The target was a DUF302 domain-containing protein from Rhodocyclales, or possibly one domain of it: MQKKAAHRLRPLRRLATAALLAAFSAAAQAQIVEHLLEPTDLANARAALEDSIVAEGLMPASVSEFGDMLKRTAADLGHPADIYRDAVILTFCSAQVAGRMTSENPRHIALCPLSMALYNLPSEPQRVYLTYRLPATGTPGGAQAEALLGRIARRTAESLGLDGHRTIH

The starting design was a 67-residue helical minibinder: SKRVALELVLELNDQARKRLKGGGAKRKTFIVYQELVKFTKGLDLDPKTEEFKAAVEAKFEEVLAAV

The binder's first helix lay along the target's Glu38–Asp41 loop and reached Asn44. Its second helix covered the target's helical stretch from Asn44 to Asp51 and the nearby Leu160. Structures and effects alike came from computation, and none was measured in an experiment. Each variant was built on, and compared with, the best design so far, called the template. Swapped residues always belong to the binder.

The first variant combined N13Q and Y33R. Asn13 had hydrogen-bonded to the target's Asn44, while Tyr33 had packed against Asn44 and Leu160 and hydrogen-bonded to Thr40 and the Leu160 backbone. The pair was predicted to be strongly deleterious, and no reliable binding mode emerged. A longer amide may have spoiled the hydrogen bond, or a flexible arginine may have replaced the ring poorly.

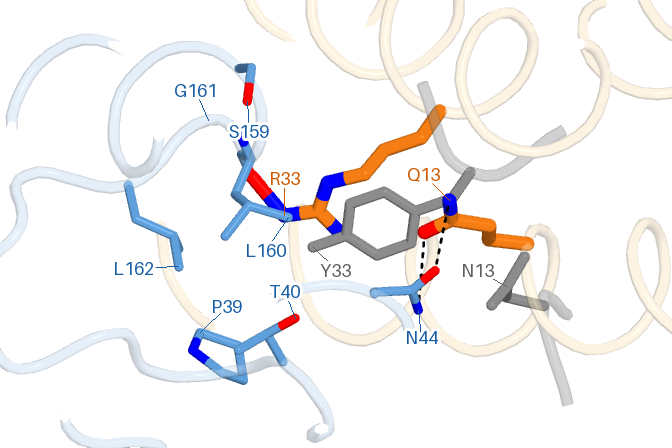
Y33R and N13Q near the target's Thr40, Asn44 and Leu160, with old side chains in gray, new ones in orange and target residues in blue. The close-ups each come from a single predicted structure, whose polar contacts are dashed; the text follows the consensus of the predictions, so the two can differ.

L10Y and R27E came next. Leu10 had rested on the target's Pro39 and Thr40, and Arg27 had formed a salt bridge with Asp51. This variant too was predicted to be highly deleterious, leaving the binder's position uncertain. Tyrosine might have crowded the loop, and glutamate would have faced a like charge.

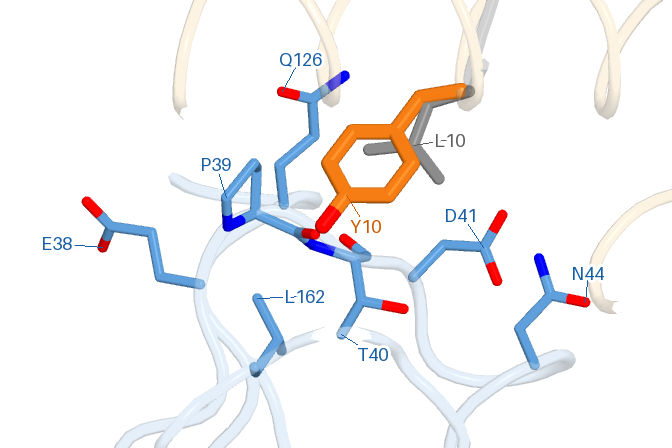
L10Y, overlaid on the template's pose, beside the target's Pro39 and Thr40.

R3S and N13I replaced Arg3, which had packed against the target's Glu38 and Pro39 and paired with the Glu38 charge, and Asn13, the partner of Asn44. The predicted effect was severely deleterious, with no trustworthy complex. Serine cannot form a salt bridge, nor isoleucine a side-chain hydrogen bond, so either loss could have been responsible.

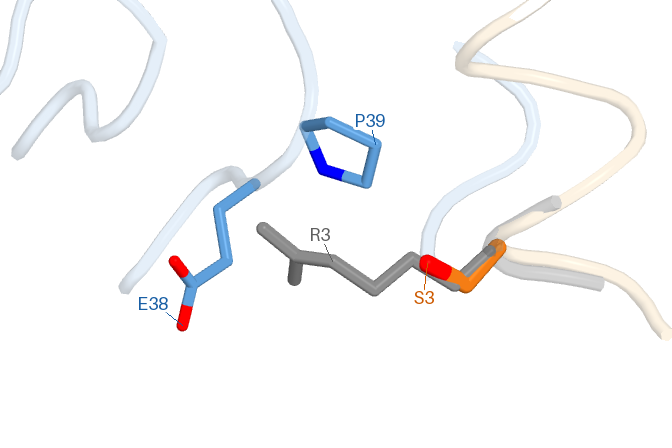
R3S beside the target's Glu38 and Pro39.

R27E was then tested alone, changing the arginine that had paired with the target's Asp51. It was predicted to be strongly deleterious, and the binder could not be placed with confidence. Turning attraction into repulsion was the likely cause. Because this swap sufficed by itself, the earlier pairing said little about L10Y.

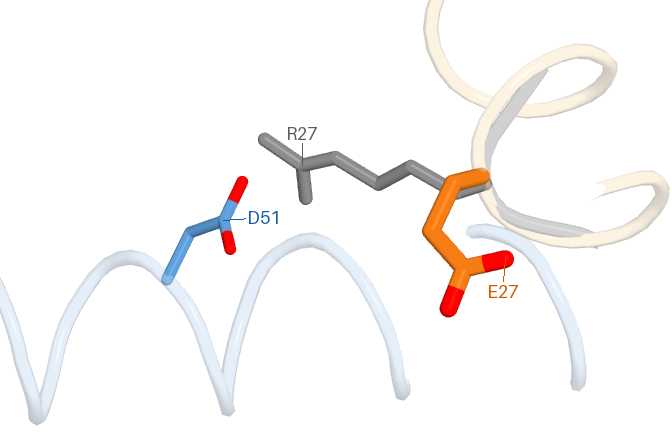
R27E, overlaid on the template's pose, opposite the target's Asp51.

F30Y added a hydroxyl to the ring that lay against the target's Asn44, Ala47 and Ala48. The swap was predicted to be beneficial, and the variant became the template. Tyr30 covered the same residues, while the binder's Glu7 lost its contact with Pro39. The hydroxyl may have suited the polar edge of this patch, but no new hydrogen bond appeared to explain the gain.

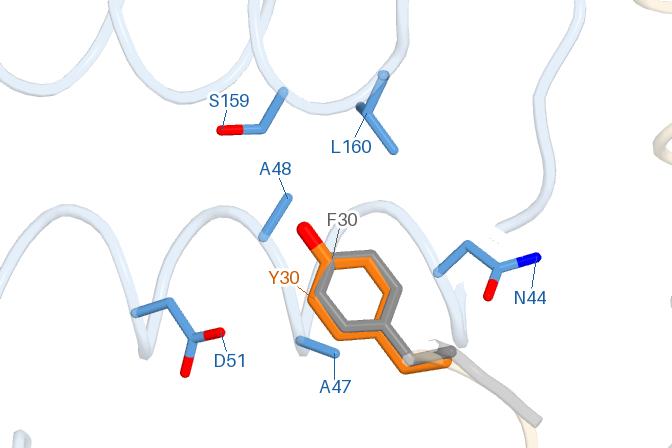
F30Y against the target's Asn44, Ala47 and Ala48.

The next variant joined L10I, at the leucine on the target's Pro39 and Thr40, with D14K, at an aspartate close to the like-charged Asp41. Together they were predicted to be markedly deleterious. Ile10 kept the leucine's contacts, Lys14 found no lasting partner, and the binder's Tyr33 lost its hydrogen bond to the Leu160 backbone. The salt bridge one might have expected from the charge reversal did not form.

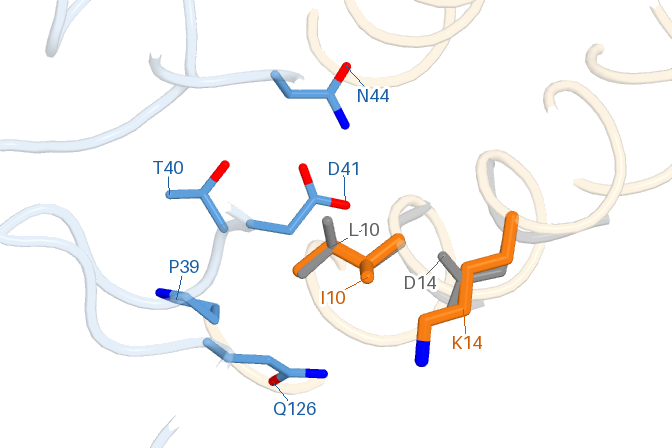
L10I and D14K near the target's Pro39, Thr40 and Asp41.

N13L exchanged the amide bonded to the target's Asn44 for a hydrocarbon of similar size. On its own, it was predicted to be strongly deleterious and gave no dependable binding mode. This suggested that the position needed hydrogen-bonding ability as well as a suitable size.

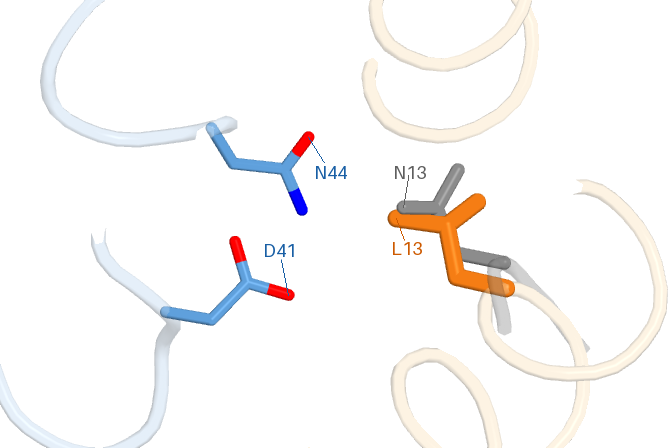
N13L near the target's Asp41 and Asn44.

L10I returned, now with F60A. Leu10 had touched the target's Pro39 and Thr40, whereas Phe60, in the third helix, had no persistent target contact. The combination was predicted to be beneficial, and both swaps entered the template. Ile10 additionally reached the target's Gln126, Ala60 stayed off the interface, and Tyr33 again lost its backbone hydrogen bond. Isoleucine's branching may have fitted the loop better, but an indirect effect of F60A was also possible.

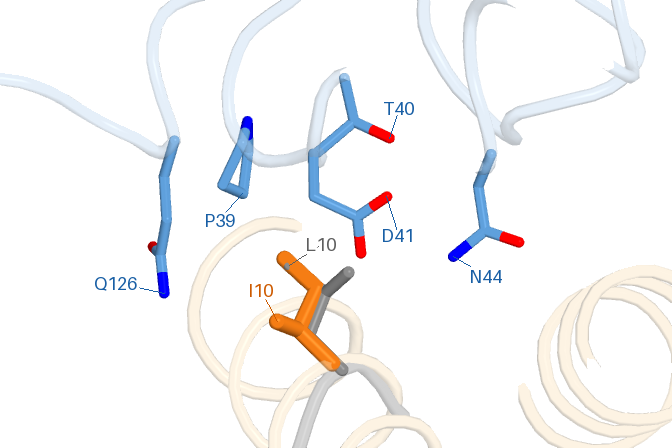
L10I beside the target's Pro39, Thr40 and Gln126.

V4A was paired with Y30F. Val4 had made no stable contact with the target, and Tyr30 had covered Asn44, Ala47 and Ala48. The prediction was deleterious. Ala4 remained out of contact and Phe30 touched the same residues, so the contacts offered no explanation. The result agreed with the earlier preference for tyrosine, although V4A might have contributed.

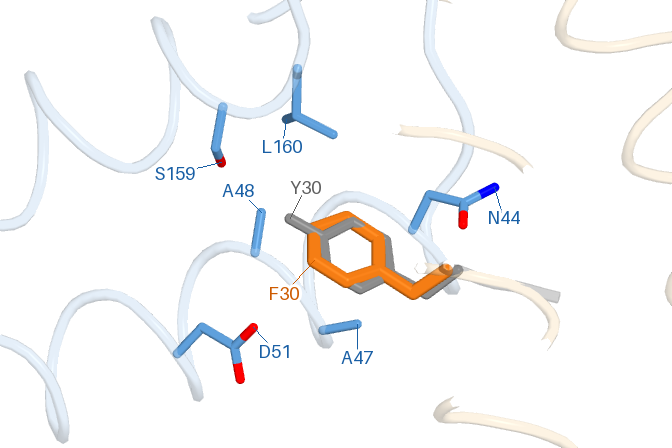
Y30F against the target's Asn44, Ala47 and Ala48.

D14N and R17W altered the residues facing the target's Asp41: Asp14 had sat nearby, and Arg17 had formed a salt bridge with it. This variant was predicted to be severely deleterious, with no convincing pose. Losing the bridge to a bulky, uncharged ring was a plausible cause, though neither swap was isolated.

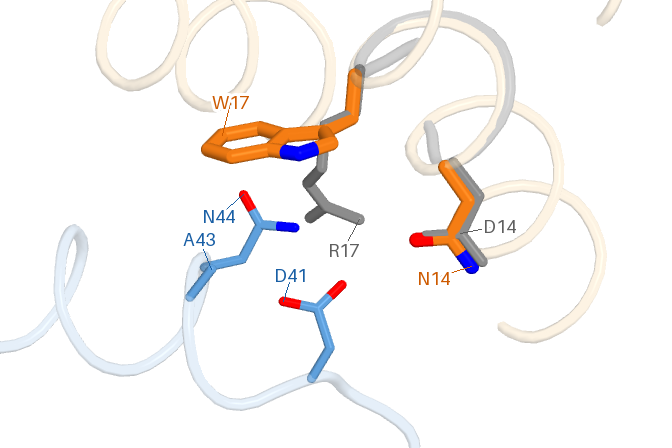
R17W and D14N, overlaid on the template's pose, near the target's Asp41 and Asn44.

K41A shortened a second-helix lysine that had only grazed the target's Glu158 and Gly161. It was predicted to be neutral, and the template was kept. Ala41 made no lasting contact, suggesting that the lysine's fleeting ones had added little.

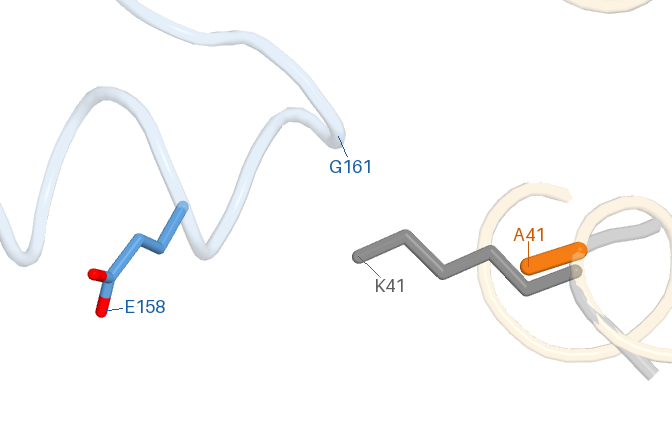
K41A near the target's Glu158 and Gly161.

D14K was then tried alone, reversing the charge next to the target's Asp41. The swap was predicted to be strongly deleterious. Lys14 again failed to engage the target, and the contacts did not account for the penalty. One possibility is that Asp14 had steadied the binder's own Arg17, a helical turn away, which lysine would repel instead. D14K could thus have explained the earlier result with L10I.

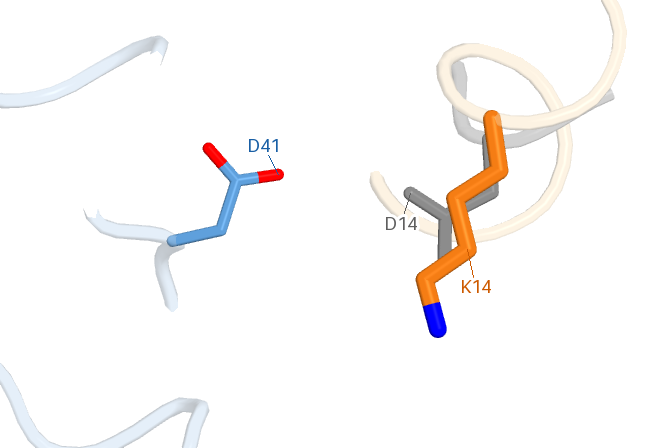
D14K near the target's Asp41.

I10D and R17D put acids in place of Ile10, which had packed on the target's Pro39, Thr40 and Gln126, and Arg17, the partner of Asp41. The predicted outcome was highly deleterious, and no reliable complex was obtained. Both swaps probably clashed with this acidic loop, one also giving up nonpolar packing and the other a salt bridge.

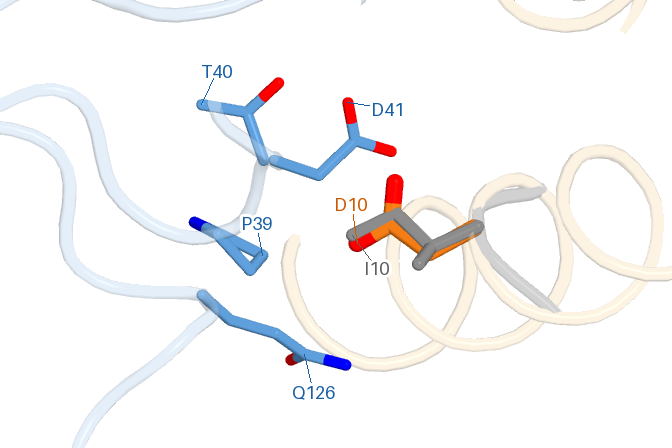
I10D, overlaid on the template's pose, near the target's Pro39, Thr40, Asp41 and Gln126.

I10K and N13T changed the same isoleucine and the asparagine bonded to the target's Asn44. They were predicted to be strongly deleterious, leaving the pose unresolved. Lysine may have brought charge into a spot suited to hydrocarbon, while threonine, although polar, may have lacked asparagine's reach and geometry.

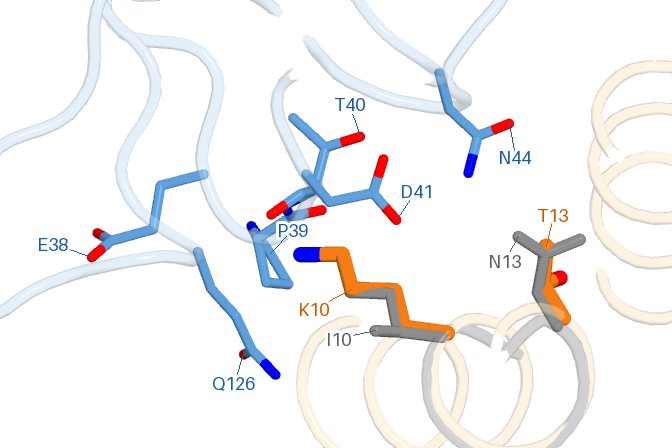
I10K and N13T, overlaid on the template's pose, near the target's Pro39, Thr40 and Asn44.

I10L and Y30F restored the starting residues where Ile10 had met the target's loop and Gln126 and where Tyr30 had covered Asn44, Ala47 and Ala48. The double reversion was predicted to be deleterious. Leu10 no longer reached Gln126, Phe30 kept the ring's contacts, and Tyr33 regained its hydrogen bond to the Leu160 backbone. That bond apparently did not compensate, though the cost could not be divided between the swaps.

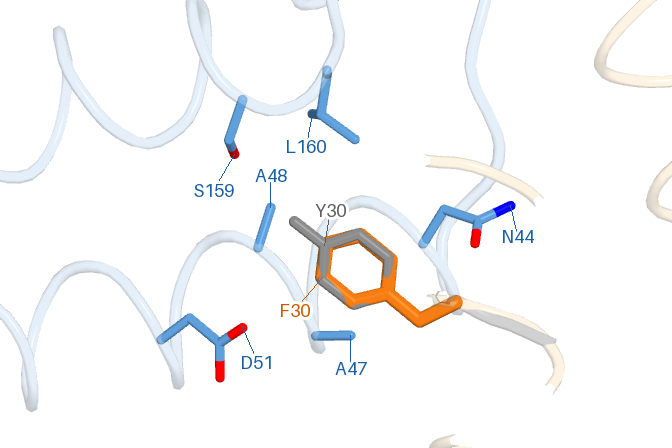
Y30F beside the target's Asn44, Ala47, Ala48 and Asp51.

Q34K and A54K placed lysines in the second and third helices, where neither old residue had been in regular contact with the target. The pair was predicted to be beneficial and was carried forward. Lys34 brushed the target's Asp51 and Ser159, while Lys54 stayed clear of the interface. Extra positive charge may have complemented the acidic site, but such faint contacts could not assign the credit.

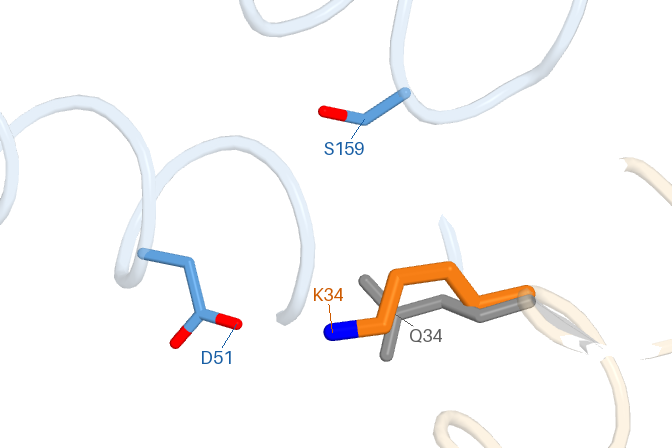
Q34K near the target's Asp51 and Ser159.

This variant, carrying L10I, F30Y, Q34K, A54K and F60A, was the best overall, with a confidently modelled interface predicted to be far better than the starting one: SKRVALELVIELNDQARKRLKGGGAKRKTYIVYKELVKFTKGLDLDPKTEEFKKAVEAKAEEVLAAV

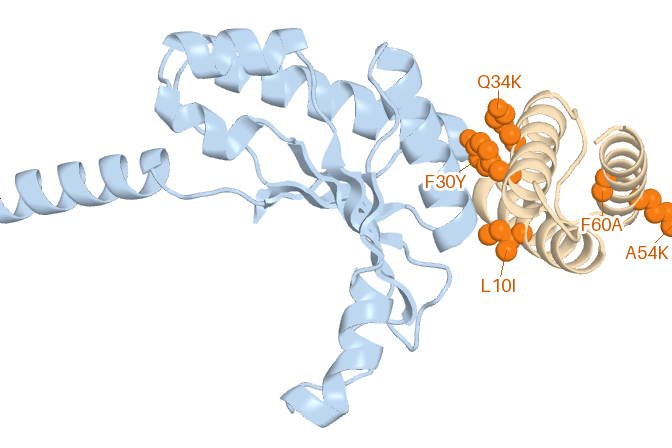
The final complex, with the target in pale blue, the binder in pale orange and side chains that differ from the start as orange spheres.

For this target, the predictions favored nonpolar packing flanked by well-placed polar and positive groups. The binder's Arg3, Arg17 and Arg27 paired with the target's Glu38, Asp41 and Asp51, with the clearest evidence at position 27. Position 13 favored asparagine opposite Asn44. Position 10 did best with a medium aliphatic side chain, probably isoleucine, on Pro39 and Thr40, and position 30 preferred tyrosine over Asn44, Ala47 and Ala48. The binder's Tyr33 linked Thr40, Asn44 and Leu160, while the untested Leu6 and Val37 covered Pro39, Leu162 and Leu160.

The predictions argued against an acid at position 27, a hydrophobic residue at 13 and lysine at 14, however attractive the neighboring Asp41 made it look. Less certainly, they disfavored charge at 10 and the loss of Arg3, Arg17 or Tyr33. The binder's Lys41 appeared dispensable, and added lysines outside the main contacts were favored when tried as a pair.